# Shaping an antibody against a cupin surface

The surface this antibody covers is a patch of short strands and neighbouring loops, where small polar side chains mingle with charged and hydrophobic ones. It belongs to a ChrR-like protein with a cupin domain, from Actinomycetes, and the sequence shown may be only one domain of it. Nothing here rests on a binding experiment: every structure and every outcome is computed.

Target sequence: MLTRIARWAPGTTSGAEVIRHEYVEEVYLLEGELTDLTLQRTFRPGDYACRPPGMPHGPYTTGTGCVMLEIRYSAG

Starting antibody Fv, heavy and light variable domains: VH: QVQLQQPGTELVKPGASVKLSCKASGYTFTDSFMHWVKQRPGQGLEWIGHIYAELRLINYNEKFKRMATLTVDKSSSTAYMQLSSLTSEDSAVYYCARSEIRHYHEIDYWGQGTSVTVSS VL: EIQMTQTTSSLSASLGDRVTISCRASQDIYNVLNWYQQKPDGTVKLLIYYASKLQSGVPSRFSGSGSGTDYSLTISNLEQEDIATYFCQQTDDTPYTFGGGTKLEIK

The predicted pose of the binder on its target:
């Protein structure tokens, strides 16, 4: 279980791999921009995403850096 | 030192296929996207798609999805675009251009372009 | 798909002039916009990214501005080497579309 505000520096990436996990992950972007390379979509402030268990997503990259609210929990 | 080498010209018959190459040097190929862009003579630029070299994740412009196929060879740091079922409307210069994963929106280095001529 | 419009297809100006080239998006692109220079020999260079940030190695007489749907490239103190066609491009949402280009000539 996790609730946090995360800050990524300019030029940050989550790594080289597509991400999957068994927990639910909700993300709300507060500042900057963040690109999901699997979805091929750039998120902006005010955008919301929910990753259900097992959903492939990422890797992520940000050119400008970003700030996001992250919420992680078990579906059951 | 970043360089993208493309062959200068390709002559192709209608209905045939061509595989265009883009050899990259001077950077970490797998940390980047290779974009492909079409320009017909005297006209603007059209984004065809890109491929993330590490994972081979591809996004196509739907307009080109039926005729273009993007691949990479990591060992030779070379990106390829195969164009199939060519018509005279496909005569154009085709550029490769890169962006680094950490600077995703910055398509900062371009090849010199390959001029494809489709003629009978 | 996001359409990018450069209503001026060609421009003539004198050396030393200040020139502004416009680009309009069909929807908000949140400053995720590039400007490119294409020389007559076909060479393409990135000039500006994120609407206003100058690419390394690009002369400071180039600048970008705008937000929302309306963006501009400004060239101050025009030089002979600035003869080129200038394109905008959005990379906010795929396909990453270009404007039609503005050809700049020195009279």
């Amino acid at each position: 279980m996790l609730t946090r505000i995360a800050r990524w520096a300019p030029g940050t990436t989550s790594g080289a791999e597509v991400i999957r996990h068994e927990y639910v992950e909700e993300v709300y972007l507060l500042e900057g921009e963040l690109t999901d390379l699997t979805l091929q979509r750039t998120f902006r402030p005010g955008d919301y995403a929910c990753r259900p268990p097992g959903m492939p997503h990422g890797p992520y990259t940000t050119g400008t850096g970003c700030v996001m609210l992250e919420i992680r929990y078990s579906a059951g | 030192q970043v360089q993208l080498q493309q062959p200068g010209t390709e002559l192709v018959k209608p209905g045939a296929s061509v595989k265009l190459s883009c050899k990259a040097s001077g950077y970490t190929f797998t940390d980047s996207f290779m974009h492909w862009v079409k320009q017909r003579p005297g006209q603007g630029l059209e984004w065809i798609g890109h491929i993330y070299a590490e994972l081979r994740l591809i996004n196509y412009n739907e307009k080109f999805k039926r005729m273009a196929t993007l691949t990479v060879d990591k060992s030779s740091s070379t990106a390829y675009m195969q164009l199939s079922s060519l018509t005279s409307e496909d005569s154009a210069v085709y550029y490769c251009a890169r962006s680094e994963i950490r600077h995703y929106h910055e398509i900062d280095y371009w090849g010199q372009g390959t001029s494809v001529t489709v003629s009978s | 798909e996001i359409q990018m419009t450069q209503t001026t297809s060609s421009l003539s100006a004198s050396l030393g002039d200040r020139v502004t080239i416009s680009c309009r998006a069909s929807q908000d692109i949140y400053n995720v916009l590039n400007w490119y220079q294409q020389k007559p020999d076909g060479t393409v260079k990135l000039l500006i990214y994120y609407a206003s940030k100058l690419q390394s190695g690009v002369p400071s007489r180039f600048s970008g501005s705008g937000s929302g749907t309306d963006y501009s490239l400004t060239i101050s103190n025009l030089e002979q080497e600035d003869i080129a066609t200038y394109f905008c491009q959005q990379t906010d949402d795929t396909p990453y579309t270009f404007g039609g280009g503005t050809k700049l000539e020195i009279k």

Antibody residues carry H: for the heavy chain or L: for the light, and residues without a prefix are the target's. Numbering runs sequentially along each chain. Each step makes substitutions in the working design, the best so far, and is judged against it. At the outset, the antibody cannot be placed on the target with any confidence.

## Loops of both chains

Step 1. Would the H:N59S/H:H105R/H:I107V variant outcompete the working design for the target?

Result: No, plausibly it would lose. One substitution lies in CDR-H2 and two in CDR-H3. Neither the variant nor its parent has a reliable placement, so contacts cannot explain the decline. The starting sequence stays.

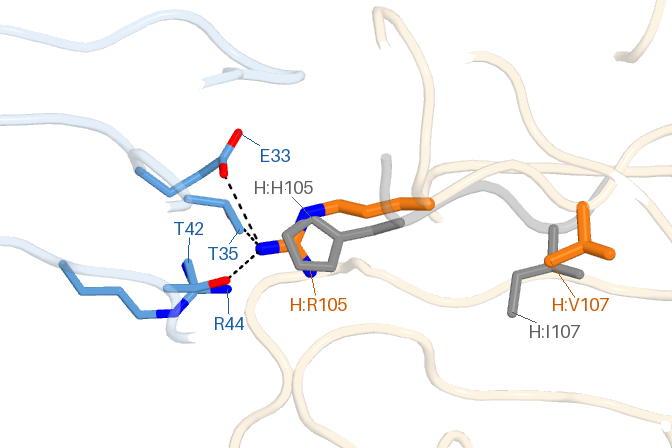
H:H105R and H:I107V with E33, T35, T42 and R44, showing old side chains in gray, new ones in orange and target residues in blue. Only one of the repeated predictions is pictured each time, with dashes for its possible hydrogen bonds; a bond that most other predictions lack is treated as absent in the text.

Step 2. Would H:F33L/L:Y30N be considered an affinity-maturing change?

Result: Yes, it matures predicted affinity by a wide margin. A well-defined complex now appears, in which H:L33 of CDR-H1 grazes L37 and L:N30 of CDR-L1 rests against R44. Both substitutions trade an aromatic ring for something smaller, which may let the loops settle closer to the target. They arrive together, so neither can claim the credit alone. Both enter the working design.

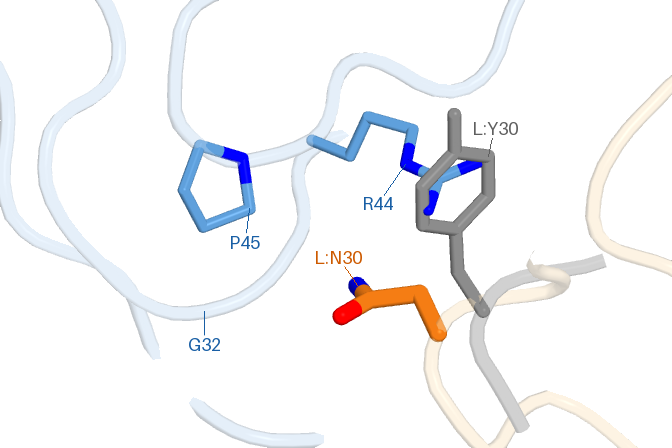
L:Y30N with G32, R44 and P45.

Step 3. True or false: L:I29V/L:T91R/L:D92N makes the antibody a weaker binder of the target.

Result: True, it is predicted to become much weaker. In the working design, L:I29 of CDR-L1 has no lasting contact. In CDR-L3, L:T91 just brushes T42, and L:D92 forms a salt bridge with R44. The variant has no dependable placement. Removing an acid beside a target arginine while adding a positive charge next door is a likely cause, although the three substitutions are not separated.

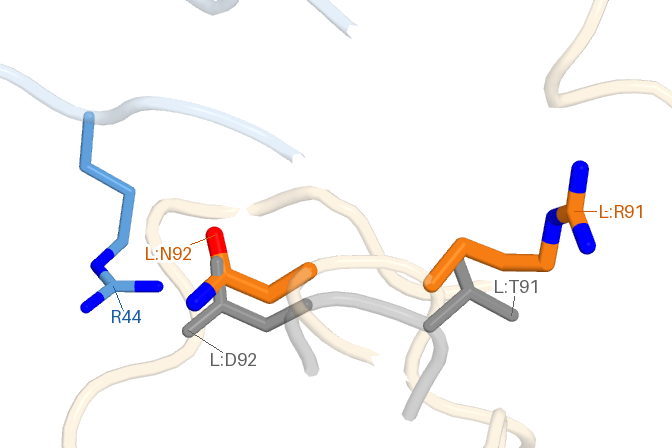
L:D92N and L:T91R with R44.

## The heavy loops around L37

Step 4. Is binding lost with H:N59S/H:Y104K?

Result: Yes, predicted binding declines steeply. Beforehand, H:N59 lies against Q40, while the ring of H:Y104 in CDR-H3 spreads over T35, L37 and T61. Afterwards, the complex is no longer well defined. A tyrosine can cover a leucine and the methyl groups of threonines, whereas lysine offers a thin chain with a charged tip. That makes the ring the natural suspect, though this pair cannot prove it.

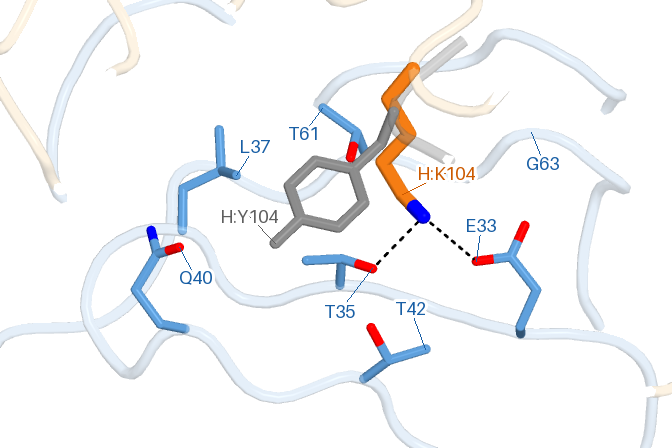
H:Y104K with target residues including T35, L37, Q40 and T61.

Step 5. True or false: compared with the working design, H:H105R changes binding to the target very little.

Result: False; modelled binding deteriorates sharply. H:H105 hydrogen-bonds to E33 and sits against T42. Arginine might seem a fine partner for that glutamate, yet with this substitution alone the antibody loses its clear placement. The site probably suits a compact polar ring better than a long, permanently charged side chain.

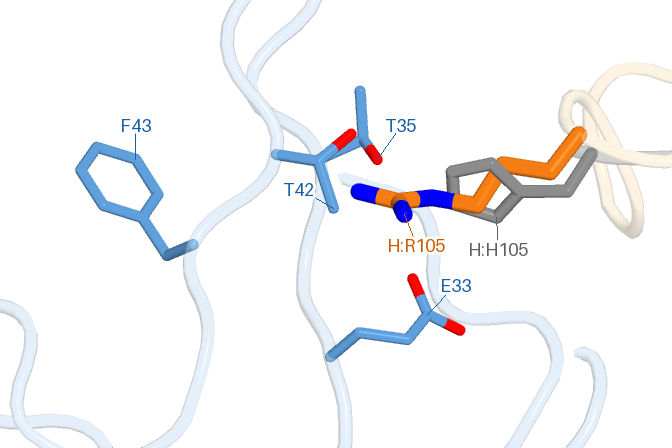
H:H105R, with the variant laid onto the earlier design's pose, beside E33, T35, T42 and F43.

Step 6. Would the H:L33Y variant outcompete the working design?

Result: No, plausibly it would lose, and heavily. The leucine makes only glancing contact with L37, but tyrosine in its place leaves the binding arrangement uncertain. So slight a contact hardly explains so large a loss. Recall that the starting design has phenylalanine here and is also unplaced: there may simply be no room for a ring.

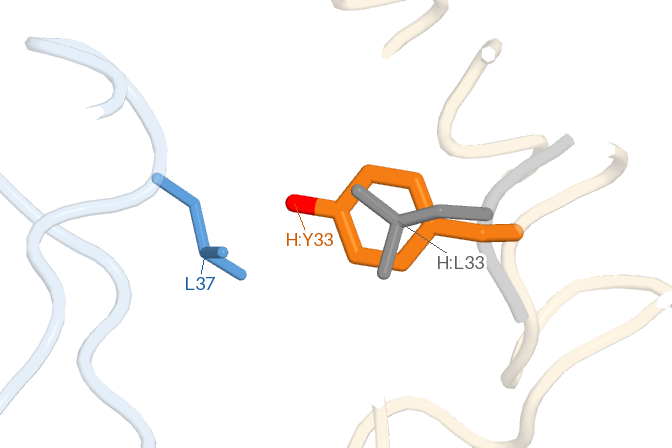
H:L33Y with L37.

Step 7. Would H:L55Y/L:N30R count as an affinity-maturing change?

Result: No, it severely erodes predicted affinity. H:L55 in CDR-H2 nestles against A16, E17 and P59, and L:N30 touches R44. The variant yields no trustworthy complex. A rigid tyrosine may crowd the target's loops, and an arginine may be repelled by R44. Either or both could be responsible.

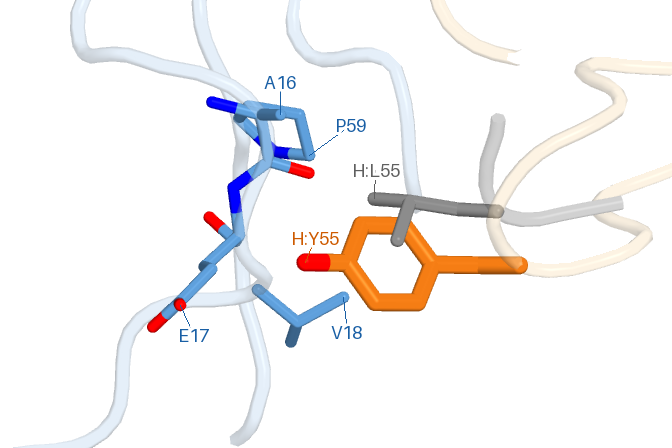
H:L55Y with A16, E17, V18 and P59.

Step 8. True or false: H:I101S makes the antibody a weaker binder.

Result: True, it is expected to become far weaker. H:I101 of CDR-H3 presses its side chain against L37 and T61, and its backbone hydrogen-bonds to T61. With serine, no settled placement emerges. Serine could in principle make the same backbone bond, so the missing hydrophobic bulk is the likelier explanation.

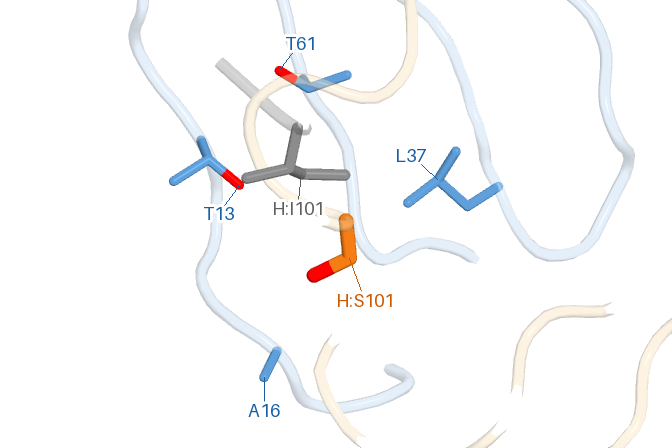
H:I101S with T13, A16, L37 and T61.

Step 9. Is binding lost with H:L33R/H:L57Q?

Result: Yes, computed binding falls a long way. Both leucines meet L37, H:L33 lightly and H:L57 of CDR-H2 more fully. With a charged and a polar side chain in their places, the antibody cannot be positioned reliably. Their shares of the loss are unknown, but L37 appears to prefer nonpolar neighbours here. The working design is still the one from step 2.

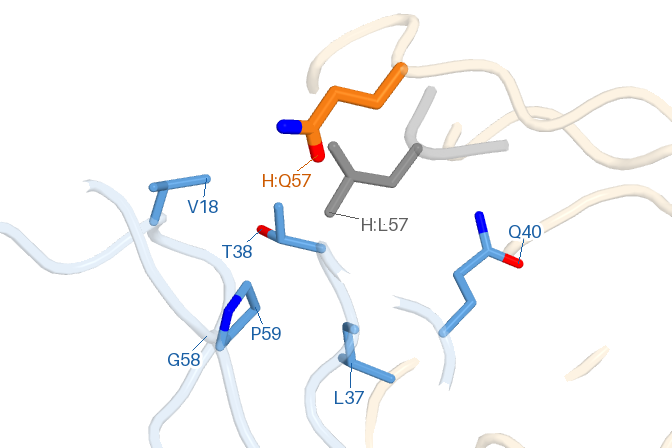
H:L57Q with target residues including V18, L37, Q40 and P59.

## Beside R44 and Q40

Step 10. True or false: L:N30L changes binding to the target very little.

Result: False; predicted binding deteriorates. Leucine leans on R44 just as asparagine does, but the hydrogen bond from the backbone of nearby L:D28 to R44 disappears. A small polar residue may hold this loop and the arginine in better register. Notice that a substitution can keep its own contact and still cost a neighbour's. Asparagine stays.

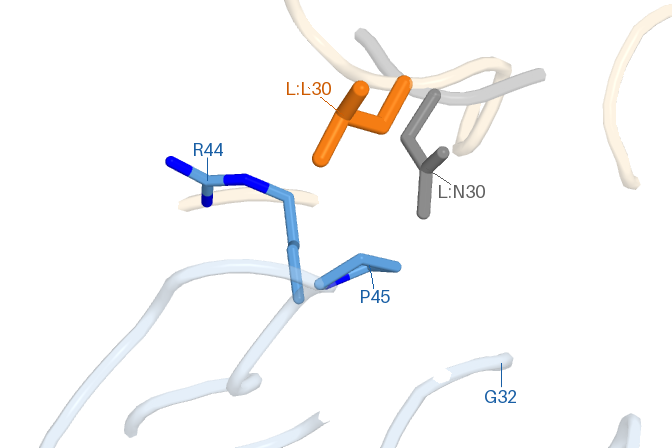
L:N30L with G32, R44 and P45.

Step 11. Would the H:H50N variant outcompete the working design?

Result: Yes, plausibly it would. This CDR-H2 position only skims Q40, whether it holds histidine or asparagine. The new contacts appear elsewhere: H:H105 gains a hydrogen bond to T35, and L:Y50 of CDR-L2 comes to rest on E33. The smaller side chain perhaps lets the whole antibody seat itself better. H:H50N joins the working design.

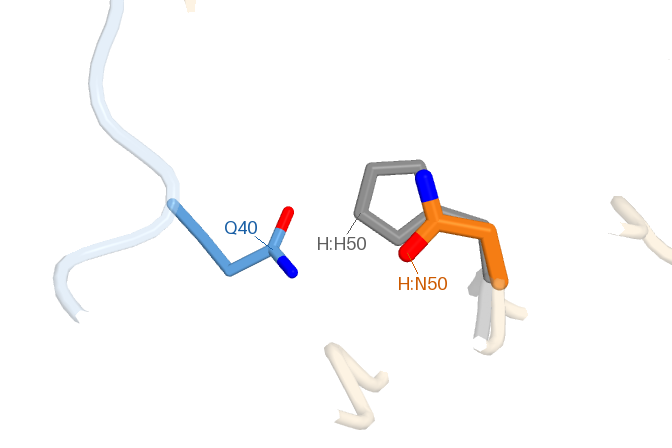
H:H50N with Q40.

## The A16 loop and the strands at E33

Step 12. Would H:D31M/H:H105R/H:I107V be considered affinity-maturing?

Result: No, it greatly erodes predicted affinity. H:M31 in CDR-H1 reaches A16, where the aspartate has no steady partner, and H:V107, like the isoleucine, makes no lasting contact. H:R105 forms a salt bridge with E33 and a hydrogen bond to T42, but gives up the histidine's bond to T35 and brings its charge close to R44.

CDR-H2 changes too. H:N50 gains a hydrogen bond to Q40 and H:Y52 gains one to the backbone of A16. However, H:Y52 and H:L57 lose L37, H:L55 loses A16, and H:E54 approaches the like-charged E17. The new polar bonds seem not to repay the lost packing and the repulsion, and the variant is set aside.

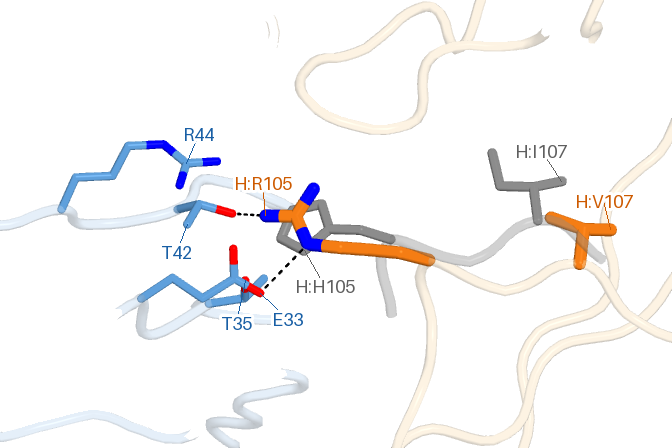
H:H105R and H:I107V with E33, T35, T42 and R44.

Step 13. True or false: H:D31M/H:L55M/H:H105R makes the antibody a weaker binder.

Result: True, it is predicted to become weaker. H:M31 again touches A16, and H:M55 lies along E17 and V18 instead of the leucine's A16, E17 and P59. H:Y52 bonds to the backbone of A16, and H:E54 touches A16 while nearing E17. H:R105 once more pairs with E33 and bonds to T42 at the price of approaching R44, and L:Y50 loses its contact with E33. Given step 5, the arginine is the leading suspect.

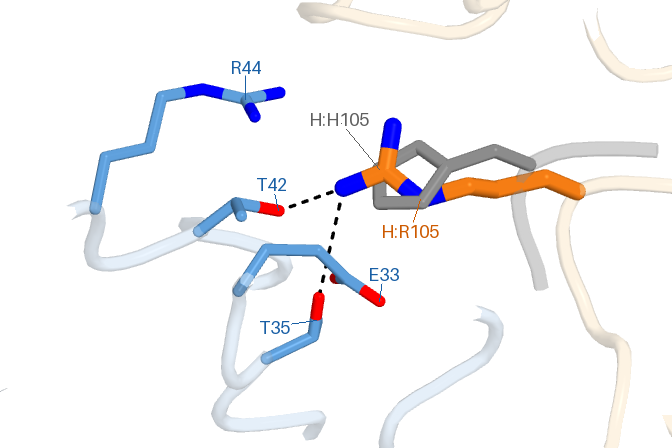
H:H105R with E33, T35, T42 and R44.

Step 14. Is binding lost with H:D31M/H:L55M/H:N59S?

Result: No, by prediction it is gained. The methionines make the same contacts as in step 13, and H:S59 lies against Q40 as the asparagine does. H:L33 now sits properly on L37, H:N50 hydrogen-bonds to Q40, and H:Y52 bonds to the backbone of A16. Flexible, nonpolar methionines plausibly mould themselves to the A16 loop.

This variant differs from the previous one only in keeping H:H105 and adding H:S59. No single substitution can be credited, but serine is evidently tolerated, which supports suspecting the lysine in step 4. All three are carried forward.

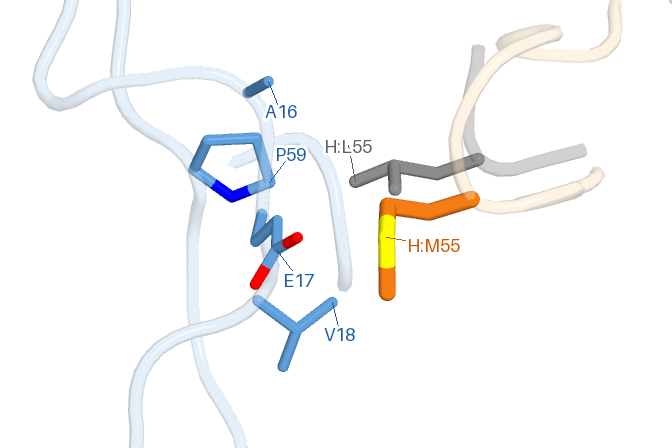
H:L55M with A16, E17, V18 and P59.

Step 15. True or false: compared with this working design, H:H105R changes binding very little.

Result: False; predicted binding deteriorates badly. The histidine now hydrogen-bonds to T35 and T42. Arginine keeps T42 and adds a salt bridge with E33, but drops T35 and sits near R44. Although H:Y104 gains a hydrogen bond to T42 and L:Y96 gains one to Q40, H:L33 and H:Y52 come away from L37, and H:I101 from P59. The longer, charged side chain apparently disturbs hydrophobic contacts well beyond its own site. Histidine stays.

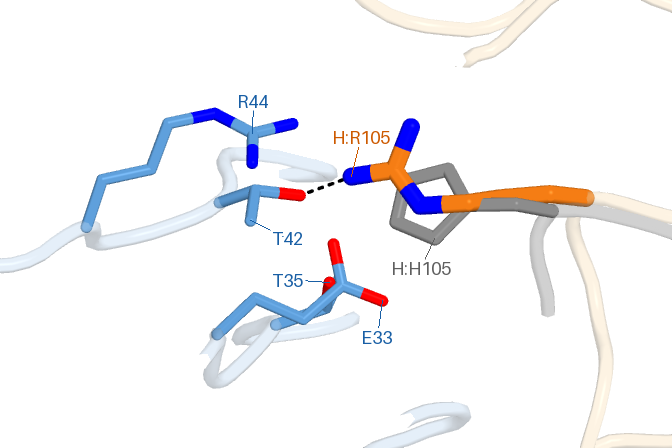
H:H105R with E33, T35, T42 and R44.

## The whole interface

The best design overall is that of step 14, carrying H:D31M/H:F33L/H:H50N/H:L55M/H:N59S/L:Y30N. It is predicted to bind far better than the start, and its interface is modelled with confidence.

Final sequence: VH: QVQLQQPGTELVKPGASVKLSCKASGYTFTMSLMHWVKQRPGQGLEWIGNIYAEMRLISYNEKFKRMATLTVDKSSSTAYMQLSSLTSEDSAVYYCARSEIRHYHEIDYWGQGTSVTVSS VL: EIQMTQTTSSLSASLGDRVTISCRASQDINNVLNWYQQKPDGTVKLLIYYASKLQSGVPSRFSGSGSGTDYSLTISNLEQEDIATYFCQQTDDTPYTFGGGTKLEIK

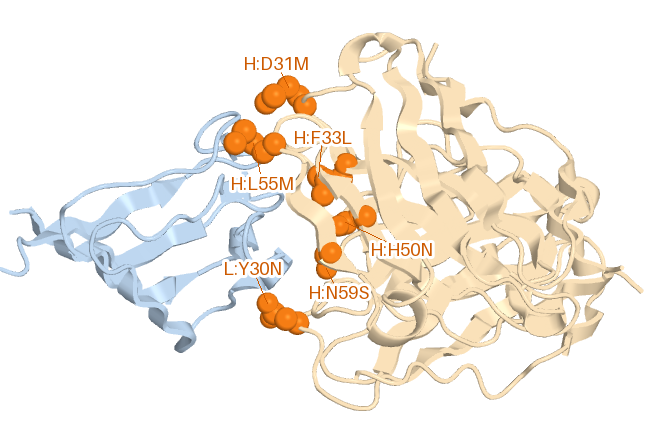
The whole final complex, with the target in pale blue, the antibody in pale orange and side chains that differ from the start as orange spheres.

What does this target want? The predictions favor a hydrophobic collar around L37, built from leucines at H:L33 and H:L57, a bulky aliphatic side chain at H:I101 and aromatic rings at H:Y52 and H:Y104. Along the loop from A16 to V18, they accommodate flexible nonpolar side chains at H:M31 and H:M55, though these are only tested in combination.

At the polar margins, they favor compact partners: H:H105 for T35 and T42, H:N50 for Q40, and L:N30 beside R44. The final model also pairs R44 with the acid of L:D92 and the backbone of L:D28, while L:Y50 bonds to E33 and H:R102 to the backbone of G11.

They disfavor a ring in place of H:L33, polar replacements for the collar's aliphatic residues, and added positive charge near R44. Above all, they disfavor H:H105R: every variant carrying it is predicted to bind worse, even when it makes a salt bridge with E33.